A tryptophan on an alanine-rich helix was the most distinctive residue of this site on a bacterial glucosyl-3-phosphoglycerate synthase. A nanobody against it was varied one edit at a time, and each design was compared with the best so far, called the reference. Every structure and binding outcome here was computed rather than measured.

Target sequence: MPAAGVAAIVPAKDEVPRVVSTVAALRSLPEVELVVVVDDGSSDDTAAWAAGAGALVVRHPTNLGKAAALQTGVERLAEEEQRRGVAPFVLLFADADLEGSAAELGRLCRPVLDGAADLAVANIPRSASSHGAGRVVRLARGQIETMTGRRFEQPLNGMRAMTREAFGWASPLASGWGVEAAMLVDVVRAGGRVVEVPITLSHRATGTDLRGQLHRARQMRDVSRALVERRFRSA

Starting nanobody, numbered sequentially along the chain: EVQLVESGGGLVQPGRSLTLSCAASGFTLSGLLTGWYRQAPGKQRELVAAIRGSKTLYADSVKGRFTISRDNAKNSIYLQMNSLRPEDTALYYCAAFQGVDPGSIYWGQGTQVTVSS

The two are predicted to dock like this:
Amino acid sequence: MPAAGVAAIVPAKDEVPRVVSTVAALRSLPEVELVVVVDDGSSDDTAAWAAGAGALVVRHPTNLGKAAALQTGVERLAEEEQRRGVAPFVLLFADADLEGSAAELGRLCRPVLDGAADLAVANIPRSASSHGAGRVVRLARGQIETMTGRRFEQPLNGMRAMTREAFGWASPLASGWGVEAAMLVDVVRAGGRVVEVPITLSHRATGTDLRGQLHRARQMRDVSRALVERRFRSA
Amino acid sequence: EVQLVESGGGLVQPGRSLTLSCAASGFTLSGLLTGWYRQAPGKQRELVAAIRGSKTLYADSVKGRFTISRDNAKNSIYLQMNSLRPEDTALYYCAAFQGVDPGSIYWGQGTQVTVSS
Repeated sequence: MPAAGVAAIVPAKDEVPRVVSTVAALRSLPEVELVVVVDDGSSDDTAAWAAGAGALVVRHPTNLGKAAALQTGVERLAEEEQRRGVAPFVLLFADADLEGSAAELGRLCRPVLDGAADLAVANIPRSASSHGAGRVVRLARGQIETMTGRRFEQPLNGMRAMTREAFGWASPLASGWGVEAAMLVDVVRAGGRVVEVPITLSHRATGTDLRGQLHRARQMRDVSRALVERRFRSA
Repeated sequence: EVQLVESGGGLVQPGRSLTLSCAASGFTLSGLLTGWYRQAPGKQRELVAAIRGSKTLYADSVKGRFTISRDNAKNSIYLQMNSLRPEDTALYYCAAFQGVDPGSIYWGQGTQVTVSS
């Protein structure tokens, strides 16, 4: 009996303006059976709004970072799978600020659900976009290619689908903003199949959160540290 | 016994107005995050408007047309809906948040709003 579906894991901090529509859009996808929002120490009512939109919600008492939020979300999902008596869901990682654009992510899940890939990474075919440009992205592409032989167009894109086994290969997750880059290295080194899936956004997410671009220096630090750690990691 | 009871729904022509009311019994609304959600046939429930203290939030699709308010003396919230459109047709629910777990969110039974000529 194929019980395999998708569970979305959504780390969120201070996303009241956008989290409700993001959760609603994810829940509209026929592949997505449930949405887990991890409220990573928000100072606004993010957790309450996410719960009202139909997400399972877990709260951190303070901001613990993206890696901790993803881990917490997967742990909460595992508790729910046990409670329901179902096989593990495929994971869909989605940003909390996607709003209606989250409805575009169904295509990302398909290669993983079909057994064609262990990890699928969204590729938004605007190469000059904030996701595909900049020094941090070029660093990540080059270092990942050096370490794995693979070149990825959007190695820092947080929108991903993966098997539970592949999540295990990427554990322990890298800290902070480095988690996406390190995950690619870990999965490829484990012999996992990684694909990039073109995703056409009906609404541009970049116009809704300029704060992500304001943290560029922190992102560079975290990505660089994560890749250095993986370069010397024995397992 | 904890209840939220919505009223004020009905059939209305496009461009007209309705006011929805939600009265709470068995608990006090002041201090809580409270608001209105709606669900159209075949769609998921979505936020319409919410209020906590003096702070309000509106869905983009209703901003400028709908106004949420709270009357603490009547332990009630209201949704003034102006310039109604056919796409506003939905079952409207009142909600109050004691916490984020499913068992700590109180929901009303809903009141139907139908906008058509």

In the starting model, binder L33, A50 and L57 surrounded the tryptophan, target W49. Binder Y37 and F97 lay against target G52, binder R52 formed a salt bridge with target D45, and binder Q44 hydrogen-bonded to target R27.

The binder with I105L, in CDR3, was expected to bind far less avidly than the starting reference. I105 had made no steady target contact, yet with leucine the binder could not be placed with confidence. The contacts did not explain this sensitivity.

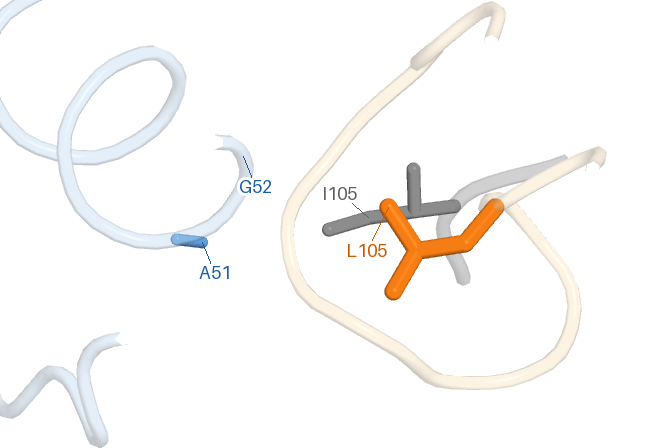
I105L is shown near target A51 and G52, with the old side chain gray, the new one orange and target residues blue. The close-ups each come from a single predicted structure, whose polar contacts are dashed; the text counts only contacts that most of the models share.

The V100Y edit in CDR3 left predicted affinity about the same, and the reference stood. Valine had touched target A47, A51, V57 and R59. Tyrosine exchanged A51 for A48, so its larger ring apparently moved the contact without improving it.

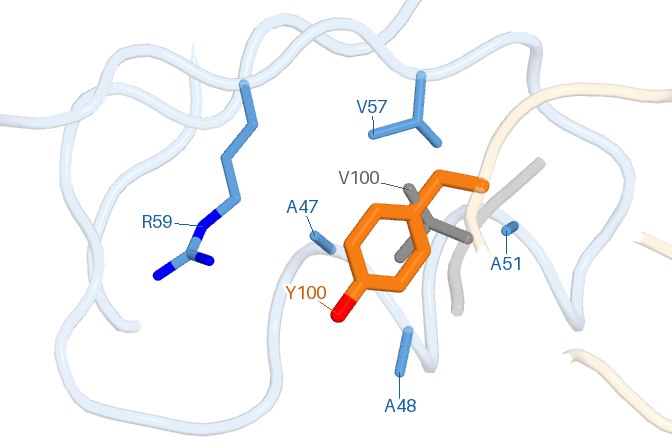
V100Y is shown with target A47, A48, A51, V57 and R59.

For L57M in CDR2, modelled binding showed a large gain, and this design became the reference. Leucine had touched only target W49, whereas methionine also reached V16 and V20. Its longer, flexible side chain probably made fuller use of this hydrophobic patch. Binder L47 also gained a contact with target A53.

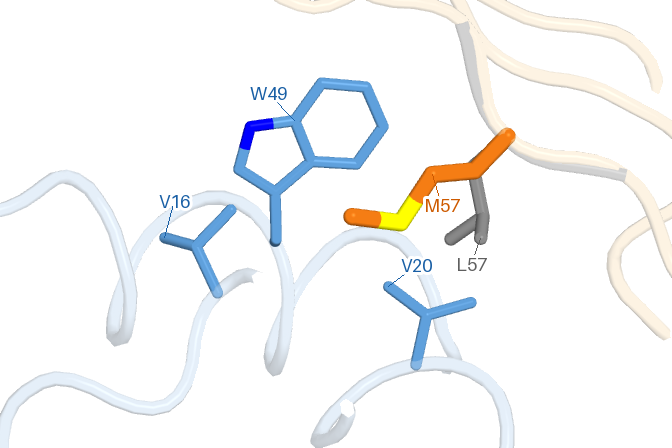
L57M is shown with target V16, V20 and W49, the old binder laid onto the new pose.

With F97I in CDR3, the binder was predicted to bind much less tightly than the reference. Phenylalanine had covered target A51 and G52, but isoleucine kept only G52. Binder Q44 also lost a hydrogen bond to target R27, and binder L47 left target A53. A flat ring may suit the shallow surface formed by alanine and glycine better than a branched chain does.

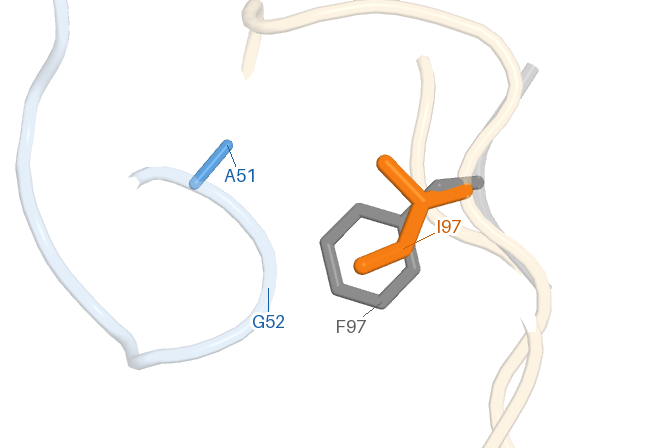
F97I is shown beside target A51 and G52.

The F97Y edit severely compromised predicted affinity. Where phenylalanine had rested on target A51 and G52, tyrosine gave no reliable binding pose, leaving no new contacts to compare. Since it adds only a hydroxyl, the ring may have had no room or partner for a polar tip. F97 stayed.

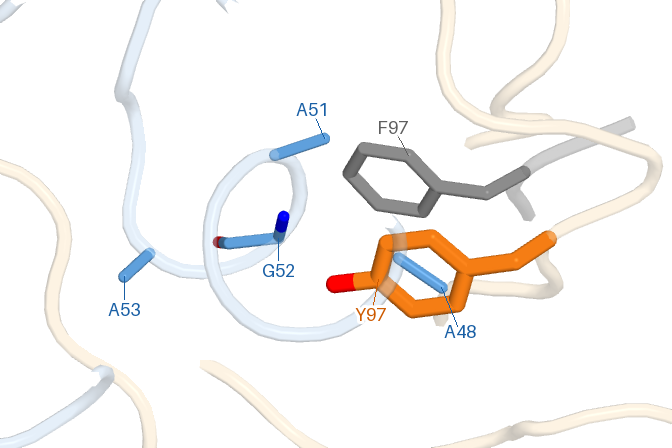
F97Y is shown with target A48, A51, G52 and A53.

Binding was computed for V100Y again, now alongside M57, and the result was a loss relative to the reference. Valine had contacted target A47, A51 and V57. Tyrosine gave up A51, added A48 and R59, and hydrogen-bonded to R59. A new hydrogen bond need not help, because its partners must shed water to form it, and valine's fit against A51 may have been worth as much or more.

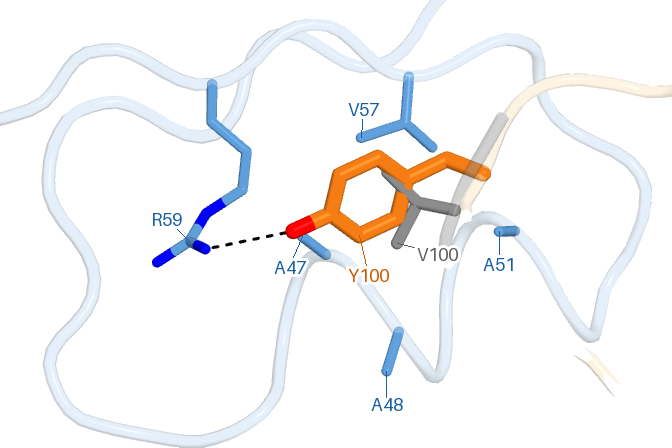
V100Y is shown in the M57 binder with target A47, A48, A51, V57 and R59.

The design carrying I105D was expected to bind far more weakly than the reference. Isoleucine had no lasting target contact, while aspartate formed a salt bridge with target R27. However, the pose shifted, removing a hydrogen bond from binder Q44 to R27 and the contacts of binder L47 and K55 with target A53 and V16, respectively. Taken with I105L, this suggested that isoleucine supported the binding geometry indirectly.

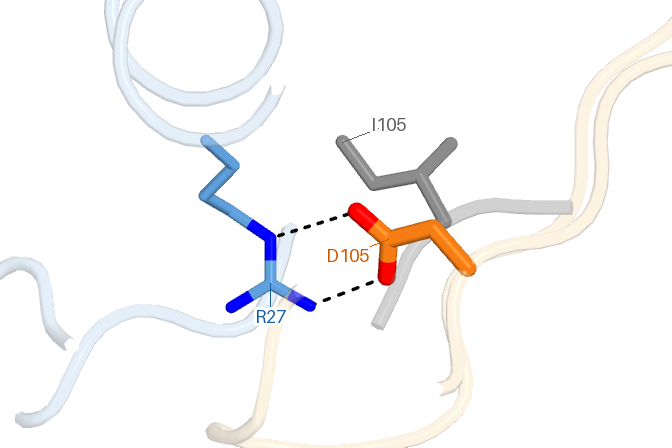
I105D is shown with target R27, the old binder laid onto the new pose.

The R52T edit in CDR2 sharply reduced modelled affinity and was dropped. In this reference, arginine's only steady partner was target W49, which threonine also touched. The losses lay elsewhere: binder K55 left target V16 and W49, and binder L47 left target A53. A long, positive side chain at 52 may have helped keep the loop seated.

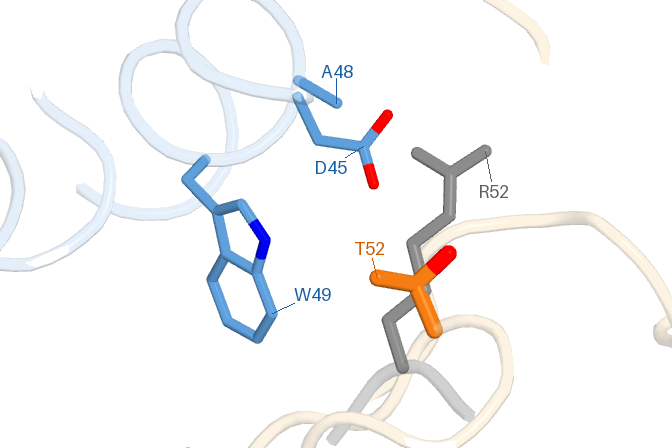
R52T is shown with target D45, A48 and W49.

For K55R, also in CDR2, the binding prediction was a gain over the reference, and the edit was carried forward. Arginine lay against target V16 and W49, as lysine had, though its flat guanidinium group may have suited the tryptophan better. Binder R52 also picked up a contact with target D45. Binder L47 lost target A53 here too, suggesting that this contact was dispensable.

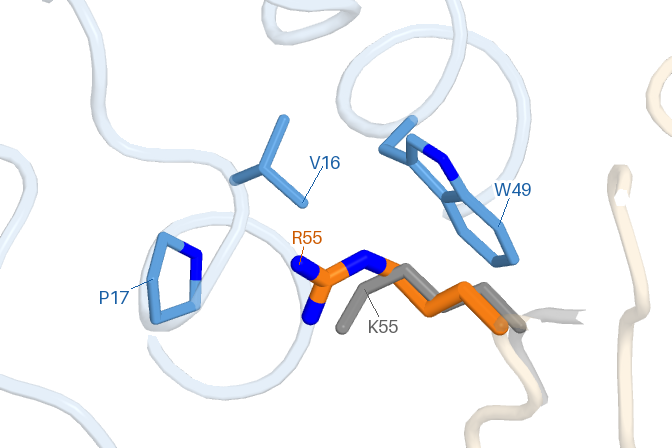
K55R is shown with target V16, P17 and W49.

The binder with R55G was predicted to bind far less avidly than the new reference. Lacking a side chain, glycine gave up arginine's contacts with target V16 and W49, and it may also have loosened the loop. A new contact between binder M57 and target P17 apparently could not compensate.

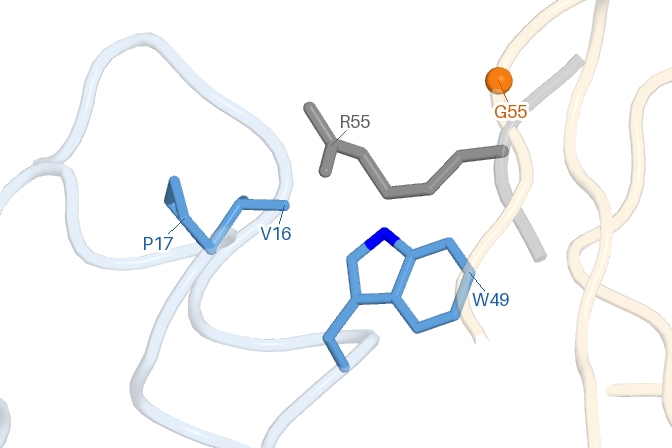
R55G is shown near target V16, P17 and W49.

The R52K edit boosted computed affinity, making this design the reference. Lysine preserved arginine's contacts with target D45 and W49, including the salt bridge to D45, and added A48. Unlike threonine it retained reach and charge, and its slimmer end probably fitted closer to the helix than arginine's.

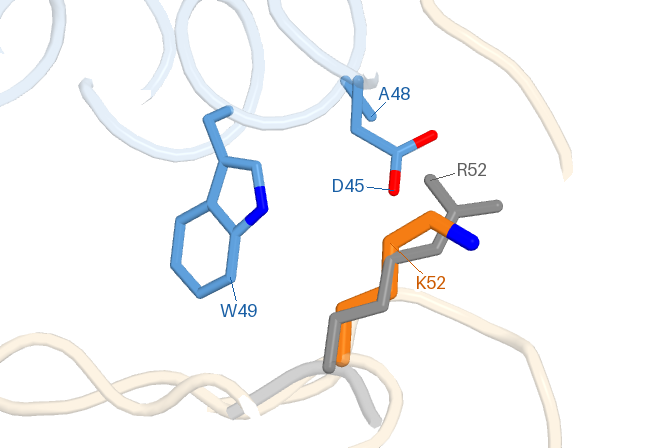
R52K is shown with target D45, A48 and W49.

Modelled binding for L33Y, in CDR1, fell below that of the reference. Tyrosine kept leucine's contacts with target A48 and W49, reached G52 and hydrogen-bonded to its backbone. These added contacts did not account for the loss, although crowding or the cost of burying a hydroxyl might. Leucine was retained.

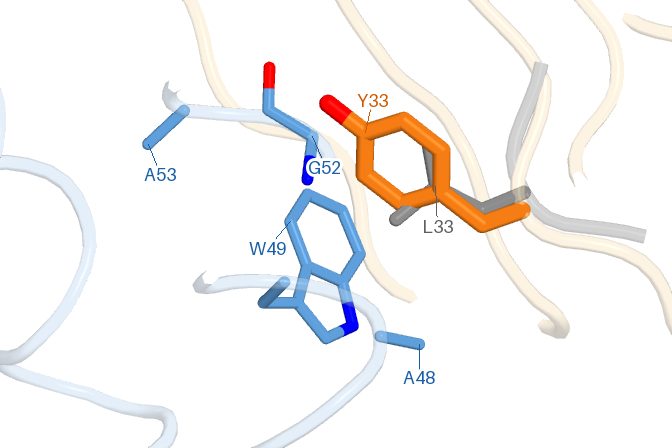
L33Y is shown with target A48, W49, G52 and A53.

The binder with M57V was expected to bind about as avidly as the reference, which kept its methionine. Valine held target V20 and W49 but lost V16, while binder R55 gained a hydrogen bond to the V16 backbone. Both methionine and valine reached V20, which leucine had not, so that contact may have mattered more than side-chain length.

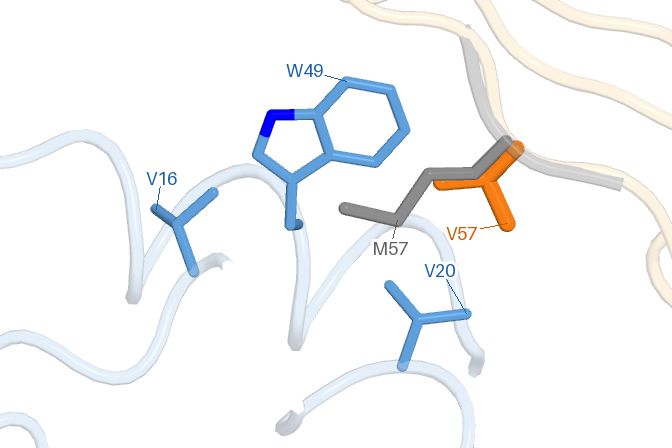
M57V is shown with target V16, V20 and W49.

The A50K edit in CDR2 greatly weakened predicted affinity and was not kept. Alanine had sat directly against target W49, and with lysine no dependable pose emerged. A space suited to a methyl group probably could not accept a long, charged chain.

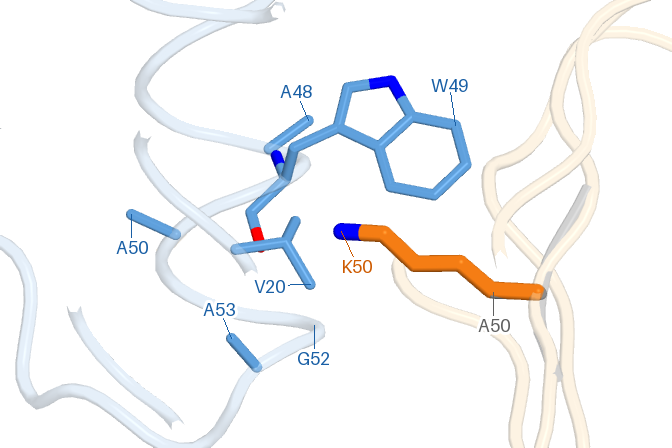
Binder A50K is shown laid onto the earlier design's pose, with target V20, A48, W49, A50, G52 and A53.

The best design overall carried R52K+K55R+L57M. It had a confidently modelled interface and was predicted to bind far better than the start.

Final sequence: EVQLVESGGGLVQPGRSLTLSCAASGFTLSGLLTGWYRQAPGKQRELVAAIKGSRTMYADSVKGRFTISRDNAKNSIYLQMNSLRPEDTALYYCAAFQGVDPGSIYWGQGTQVTVSS

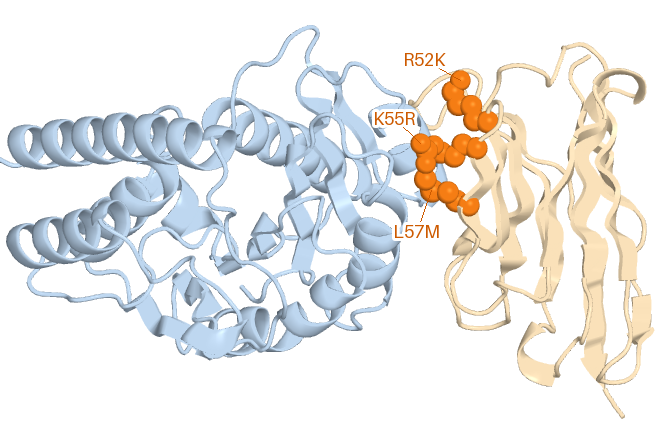
The final complex is shown with the target pale blue, the binder pale orange and the side chains of R52K+K55R+L57M as orange spheres.

Against this target, the predictions favored a binder that enclosed target W49, with leucine at binder position 33 and a small alanine at 50. Position 52 did best with a long, positive side chain, preferably lysine, paired with target D45. Position 55 favored arginine across target V16 and W49, and 57 a hydrophobic residue touching target V20, either methionine or valine. In CDR3, the models favored F97 over target A51 and G52, a compact V100 and an unchanged I105. Framework Y37 held target G52, while framework Q44 and the R45 backbone hydrogen-bonded to target R27. The predictions argued against lysine at 50, short side chains at 52 or 55, and isoleucine or tyrosine at 97. They also disfavored tyrosine at 33 or 100 and aspartate at 105, even where these added a hydrogen bond or salt bridge.